Designing a nanobody against a Ycf48/Hcf136-like protein

The target is a photosynthesis system II assembly factor Ycf48/Hcf136-like domain-containing protein from an Ignavibacteria bacterium.

Target sequence: MTERYVFALTVSGTTIFAGTWGGGILRSGDNGGKWTSVNTGLTSQYVPSLTVSGKTIFAGTDGGVFRSTDNGGNWTAVNIGLARQYVPSLTVNGTTLYAGTFYGGVFRSTDNGGNWTAVNTGLTSQIVHALTGSGTTIFAGTDGGVFRSIDSGGNWTEVNIGLTRQIVLALTVSGTTIFAGTDSGIFRSTDNGGIGRQLVRV

Starting nanobody binder, numbered sequentially rather than by an antibody scheme: DVQLQESGGGLVQAGGSLRLSCAASGSISNFILVGWWRQAPGKEREFVARINRNGDTLLADSVKGRFTISIDSAENTLALQMNRLKPEDTAVYYCFALNFRSYWGQGTQVTVSS

Nothing here is measured; every structure and every effect on binding is a computed prediction.

Q: The starting binder is the baseline, the design to beat. Its F31 in CDR1 makes no steady contact, while L58 in CDR2 rests against target Y103. If it carried F to Y at position 31 and L to E at position 58, would predicted binding get stronger?

A: No, it would weaken instead. Y31 stays unengaged and E58 adds a hydrogen bond to Y103. New hydrogen bonds reach target H129 and D143, but binder R50 and D56 lose their hold on target R84, which may outweigh the gains.

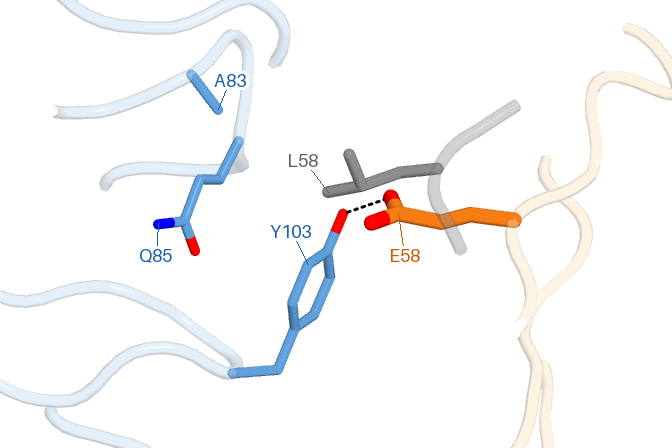
L to E at position 58 near target A83, Q85 and Y103, with the old side chain gray, the new one orange and target residues blue. In every panel, a dashed line is a polar contact in that particular model; the text counts only contacts that most of the models share.

Q: In CDR2, binder R50 hydrogen-bonds to the backbone of target R84, and T57 grazes that residue. Is predicted binding enhanced by R to I at position 50 with T to F at position 57?

A: No, diminished. The variant has no reliable modelled placement. Isoleucine cannot supply arginine's hydrogen bond, a plausible cause, though either mutation could be responsible.

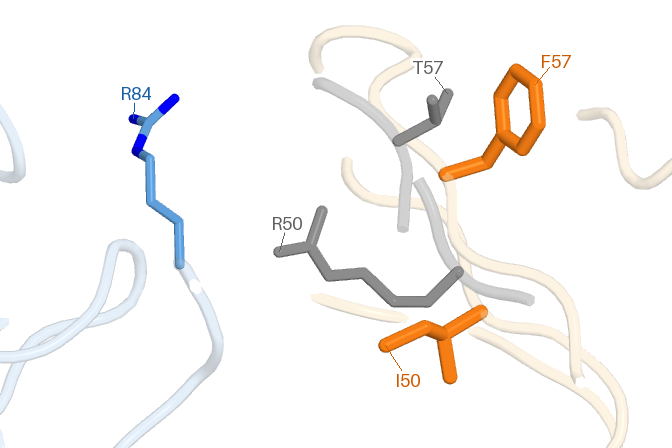
R to I at position 50 and T to F at position 57, with target R84.

Q: In CDR3, binder F96 lies against target F102, and binder F100 against target F7. Does F to H at position 96 with F to M at position 100 damage the modelled interface?

A: No, it likely benefits binding, and this variant becomes the baseline. H96 keeps the F102 contact, while M100 reaches target Y5 and W21 as well as F7. Nearby contacts rearrange, with binder W37 gaining F102 and L98 losing it. Flexible methionine may fit the aromatic cluster better, but the mutations share the credit.

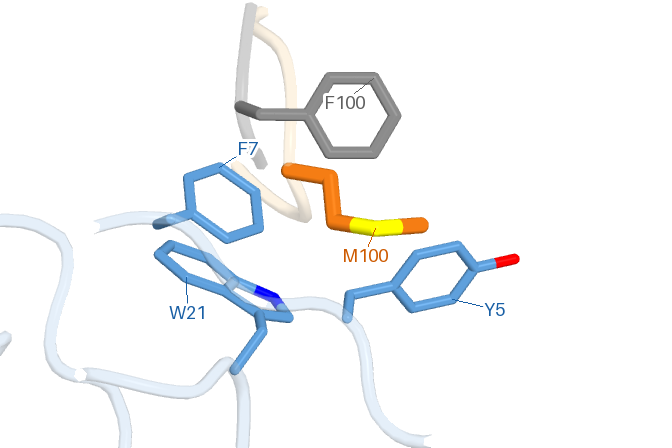
F to M at position 100, with target Y5, F7 and W21.

Q: Binder I32 in CDR1 sits against target W21 and Y46. After I to Y at position 32, is the binder predicted to be worse than the baseline?

A: Yes, it is expected to bind far worse, and no dependable arrangement of the complex emerges. The space beside these target rings probably cannot hold a bulky tyrosine.

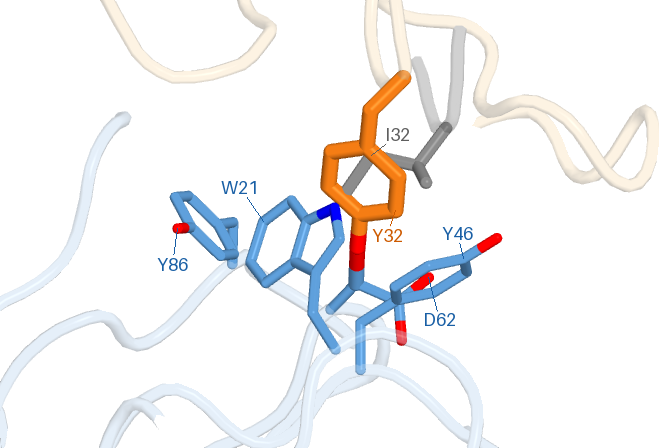
I to Y at position 32, with target W21, Y46, D62 and Y86.

Q: If the binder instead carried I to V at position 32, shortening the side chain that meets target W21 and Y46, would predicted binding get stronger?

A: No, it would stay about the same. V32 keeps both contacts and also touches target D62. Isoleucine's extra carbon appears dispensable, but the baseline retains it for now.

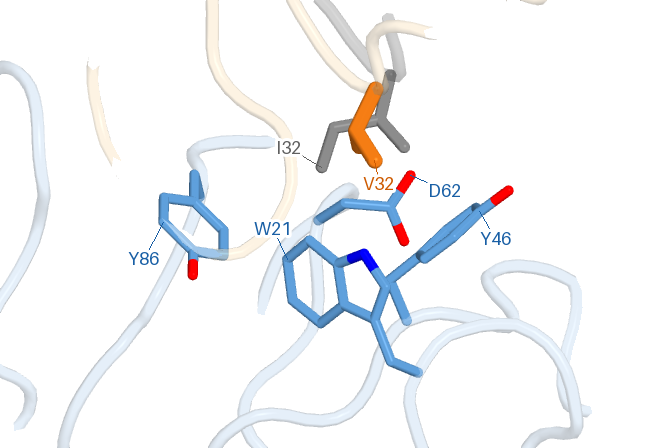
I to V at position 32, with target W21, Y46, D62 and Y86.

Q: Binder N99 in CDR3 hydrogen-bonds to target W21. Is predicted binding enhanced by N to F at position 99?

A: No, diminished. F99 leans on W21 but cannot form the hydrogen bond. Binder M100 loses W21, and framework residues W37 and F47 lose target Q126. A small polar group seems to suit this spot better than a ring that may displace its neighbors.

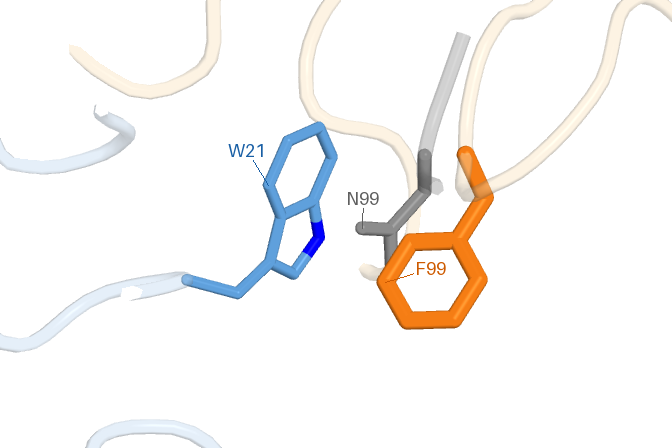
N to F at position 99, with target W21.

Q: Binder M100 nestles among target Y5, F7 and W21. Does M to R at position 100 damage the modelled interface?

A: No, binding likely holds. R100 touches the same rings, suggesting that a long, flexible side chain serves here even when charged. The baseline keeps methionine.

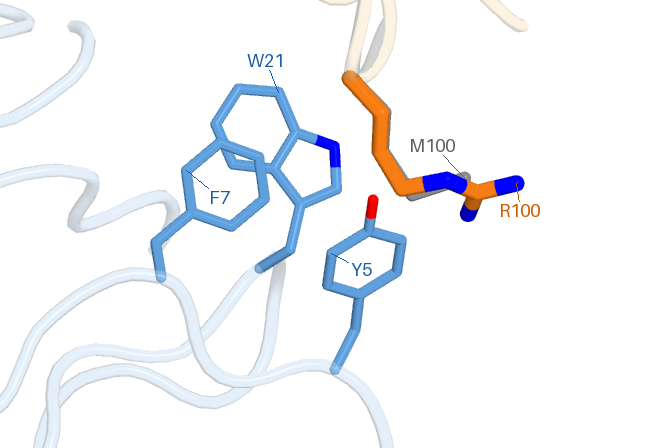
M to R at position 100, with target Y5, F7 and W21.

Q: Binder I32 contacts target W21 and Y46, while N54 in CDR2 has no steady partner. After I to V at position 32 with N to D at position 54, is the binder predicted to be worse than the baseline?

A: No, it is expected to bind better, and both mutations enter the baseline. V32 again adds target D62. Since valine alone changes little, the gain points to D54, possibly together with valine. D54 makes no steady contact, so the contacts leave this unexplained, though attraction to target R84 is conceivable.

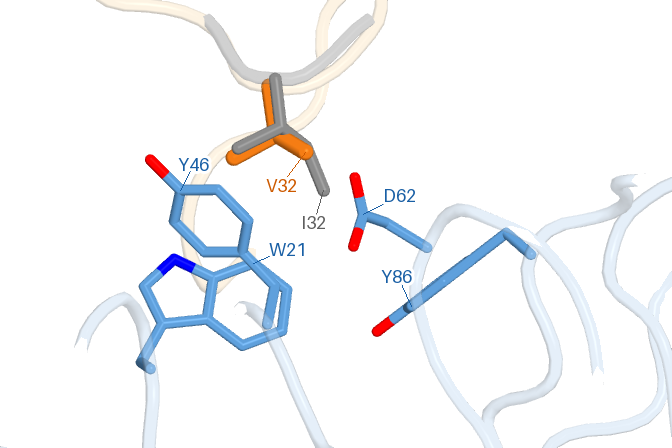
I to V at position 32, with target W21, Y46, D62 and Y86.

Q: Binder H96 rests against target F102. If the binder carried H to F at position 96, restoring the original residue, would predicted binding get stronger?

A: No, it would weaken instead. F96 still meets F102, but binder W37 loses that contact. Binder T57 gains a backbone hydrogen bond to target R84, while R50 comes close to that residue's like charge. This isolates a benefit of histidine, whose smaller ring may let the surrounding residues settle better.

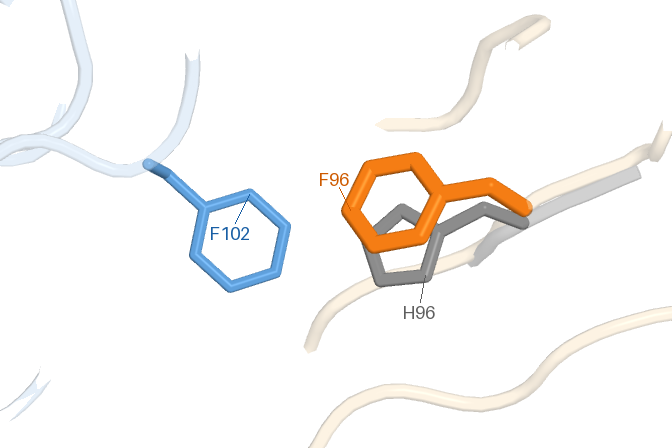
H to F at position 96, with target F102.

Q: Binder V32 touches target W21, Y46 and D62, and binder S102 in CDR3 brushes target F102. Is predicted binding enhanced by V to E at position 32 with S to L at position 102?

A: No, greatly diminished. E32 hydrogen-bonds to Y46 and L102 settles against F102, but the D62 contact disappears, as do the links from binder N99 to target W21 and binder E44 to target T124. A carboxylate among aromatic rings and near acidic D62 is probably costly, although leucine may share the blame.

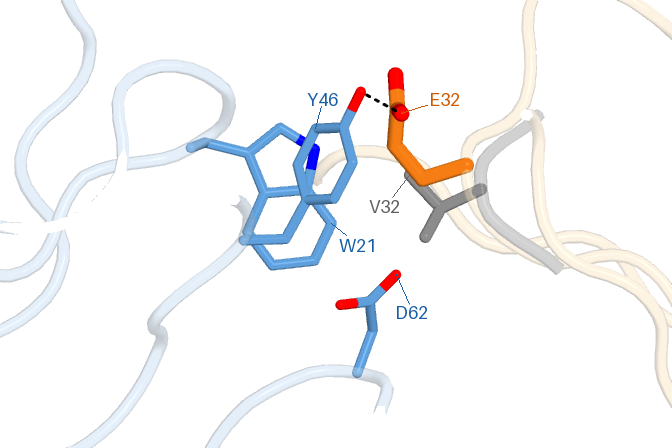
V to E at position 32, with target W21, Y46 and D62.

Q: Binder L33 in CDR1 presses against target Y86 and Y103. Does L to A at position 33 damage the modelled interface?

A: No, it likely benefits binding, and alanine joins the baseline. A33 only skims Y103, yet binder D54 now forms a salt bridge with target R84, and L98 regains target F102. Removing bulk may let the neighboring loops seat more closely.

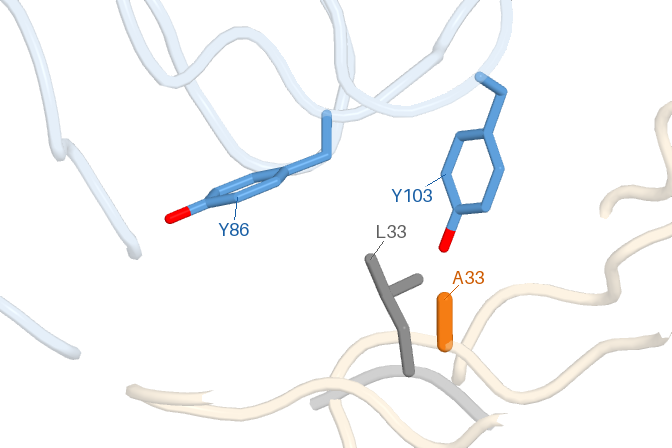
L to A at position 33, with target Y86 and Y103.

Q: Binder L98 in CDR3 lies against target Y86 and F102. After L to Y at position 98, is the binder predicted to be worse than the baseline?

A: Yes, it is expected to bind worse. Y98 keeps both partners, reaches target W21 and hydrogen-bonds to Y86. These added contacts do not explain the decline; the larger, rigid ring may introduce strain.

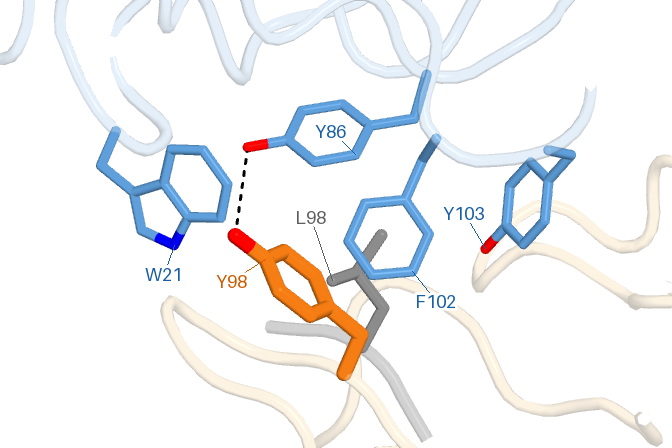
L to Y at position 98, with target W21, Y86, F102 and Y103.

Q: Binder V32 meets target W21, Y46 and D62, and R53 in CDR2 hydrogen-bonds to Y46. If the binder carried V to P at position 32 and R to T at position 53, would predicted binding get stronger?

A: No, it would stay about the same, so the baseline stands. P32 keeps W21 and Y46, while T53 has no lasting contact. Compact, nonpolar proline seems acceptable and the R53 bond dispensable, unless the mutations offset each other.

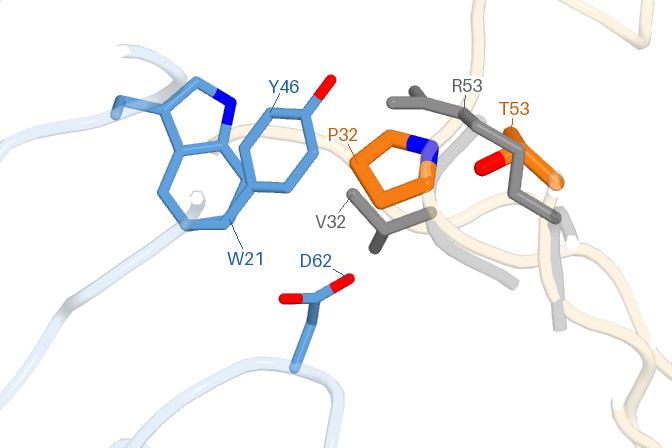
V to P at position 32 and R to T at position 53, with target W21, Y46 and D62.

Q: Binder R50 hydrogen-bonds to the target R84 backbone and lies along target Y103, while M100 touches target Y5, F7 and W21. Is predicted binding enhanced by R to I at position 50 with M to I at position 100?

A: No, greatly diminished. I50 keeps Y103 but loses the hydrogen bond, and I100 no longer reaches Y5. Both side chains are shorter and branched, so lost reach at either site could contribute.

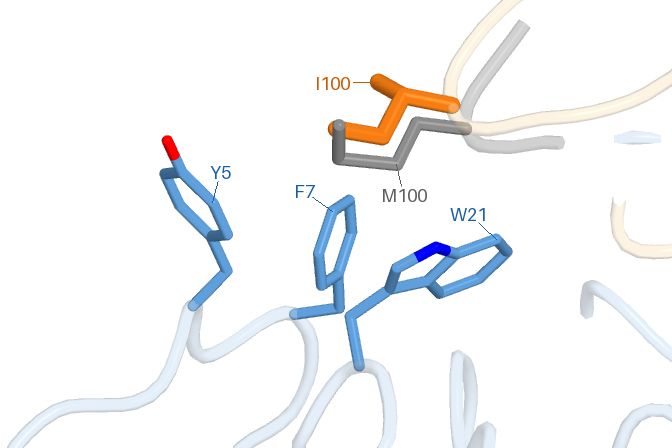
M to I at position 100, with target Y5, F7 and W21.

Q: Binder R50 and N52 in CDR2 both hydrogen-bond to the target R84 backbone, and R50 also contacts target Y103. Does R to N at position 50 with N to G at position 52 damage the modelled interface?

A: Yes, binding likely suffers. N50 retains only Y103, and G52 makes no steady contact. Asparagine is probably too short to replace arginine, and glycine has no side chain to offer, though their effects cannot be separated.

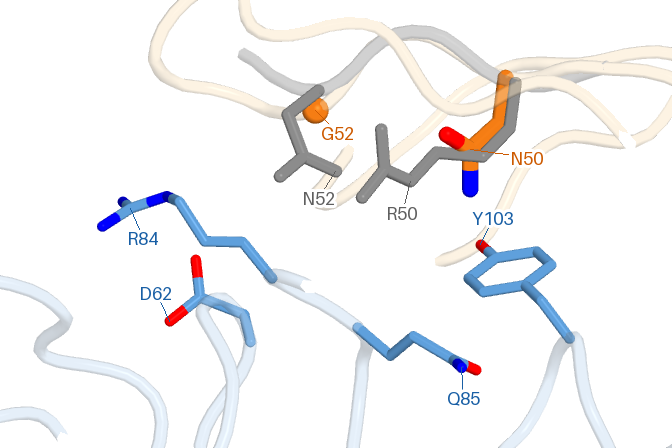
R to N at position 50 and N to G at position 52, with target D62, R84, Q85 and Y103.

Q: Binder D54 forms a salt bridge with target R84, and L58 lightly touches target A83, Q85 and Y103. After D to Y at position 54 with L to I at position 58, is the binder predicted to be worse than the baseline?

A: Yes, it is expected to bind worse. Y54 hydrogen-bonds to target S44 and D62 and lies against G63 and R84, while I58 just grazes Y103. The salt bridge goes, and binder W37 loses target F102, Y103 and Q126. The pair may shift the binder toward the new contacts at the framework's expense.

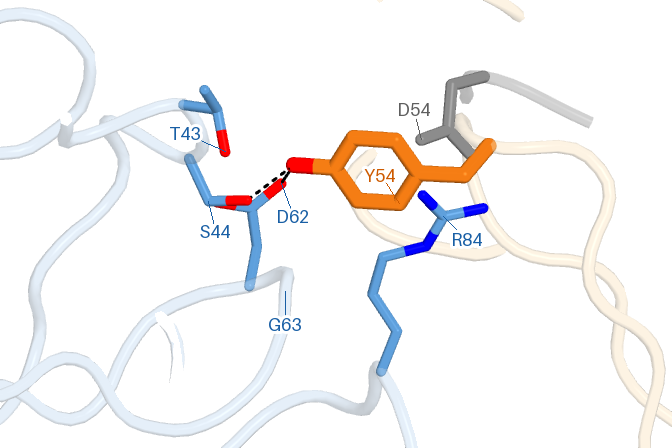
D to Y at position 54, with target T43, S44, D62, G63 and R84.

Q: Binder R50 links the target R84 backbone with target Y103. If the binder carried R to E at position 50, would predicted binding get stronger?

A: No, it would weaken sharply, with no trustworthy placement on the target. Although R84 is positively charged, position 50 engages its backbone, where arginine probably donates a hydrogen bond that glutamate cannot. This lone mutation agrees with the decline in every paired variant lacking R50.

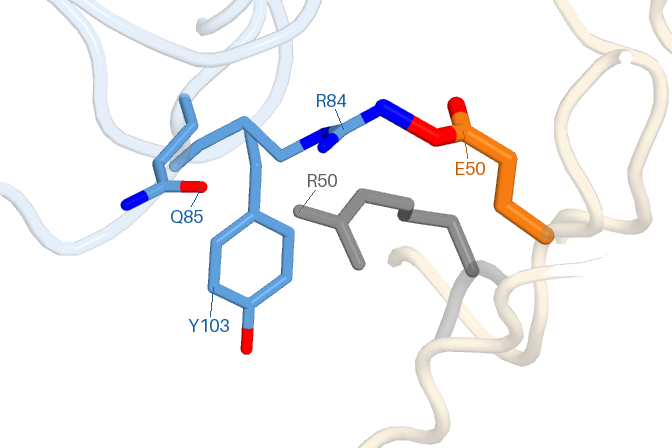
R to E at position 50, with target R84, Q85 and Y103.

Q: Binder S102 makes only glancing contact with target F102. Is predicted binding enhanced by S to H at position 102?

A: No, essentially unaltered. Binder H102 and W104 both come to rest on target F102, but L98 loses it, so the exchange may simply balance out. Serine stays in the baseline.

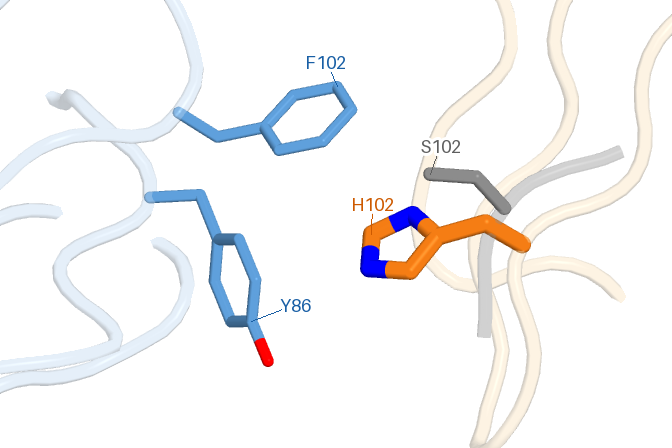
S to H at position 102, with target Y86 and F102.

The best design overall carries I to V at position 32, L to A at position 33, N to D at position 54, F to H at position 96 and F to M at position 100. It is predicted to bind far better than the starting nanobody, with a confidently modelled interface.

Final sequence: DVQLQESGGGLVQAGGSLRLSCAASGSISNFVAVGWWRQAPGKEREFVARINRDGDTLLADSVKGRFTISIDSAENTLALQMNRLKPEDTAVYYCHALNMRSYWGQGTQVTVSS

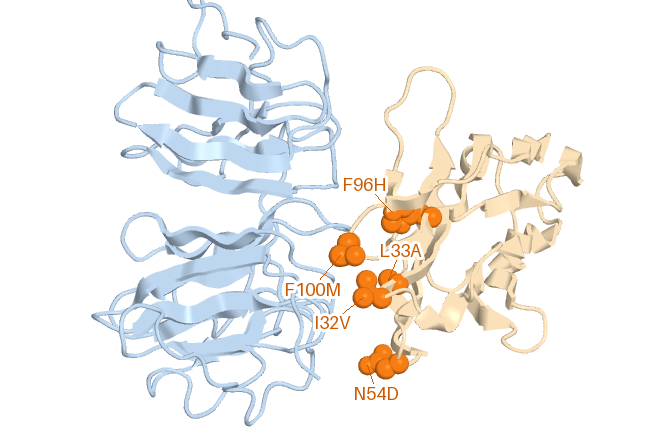
The whole final complex, with the target pale blue, the binder pale orange and side chains that differ from the start as orange spheres.

Around target R84, the predictions favor arginine at binder position 50 and, less certainly, asparagine at 52 for backbone hydrogen bonds, with aspartates at 54 and 56 for salt bridges. Against target W21 and Y46, they favor a compact nonpolar residue at 32, beside a small alanine at 33.

In CDR3, they favor histidine at 96 and leucine at 98 against target F102, asparagine at 99 to bond with W21, and a long, flexible methionine or arginine at 100 to span Y5, F7 and W21. Framework W37 and F47, never mutated here, complete the interface around target Y103 and Q126.

The predictions argue against replacing R50, against tyrosine at 32 or 98, and against phenylalanine at 96 or 99. Glutamate at 32 and tyrosine at 54 are also suspect, though seen only in paired mutations. On this aromatic surface, side chains that leave room for their neighbors tend to fare better in the models than bulkier ones that add contacts.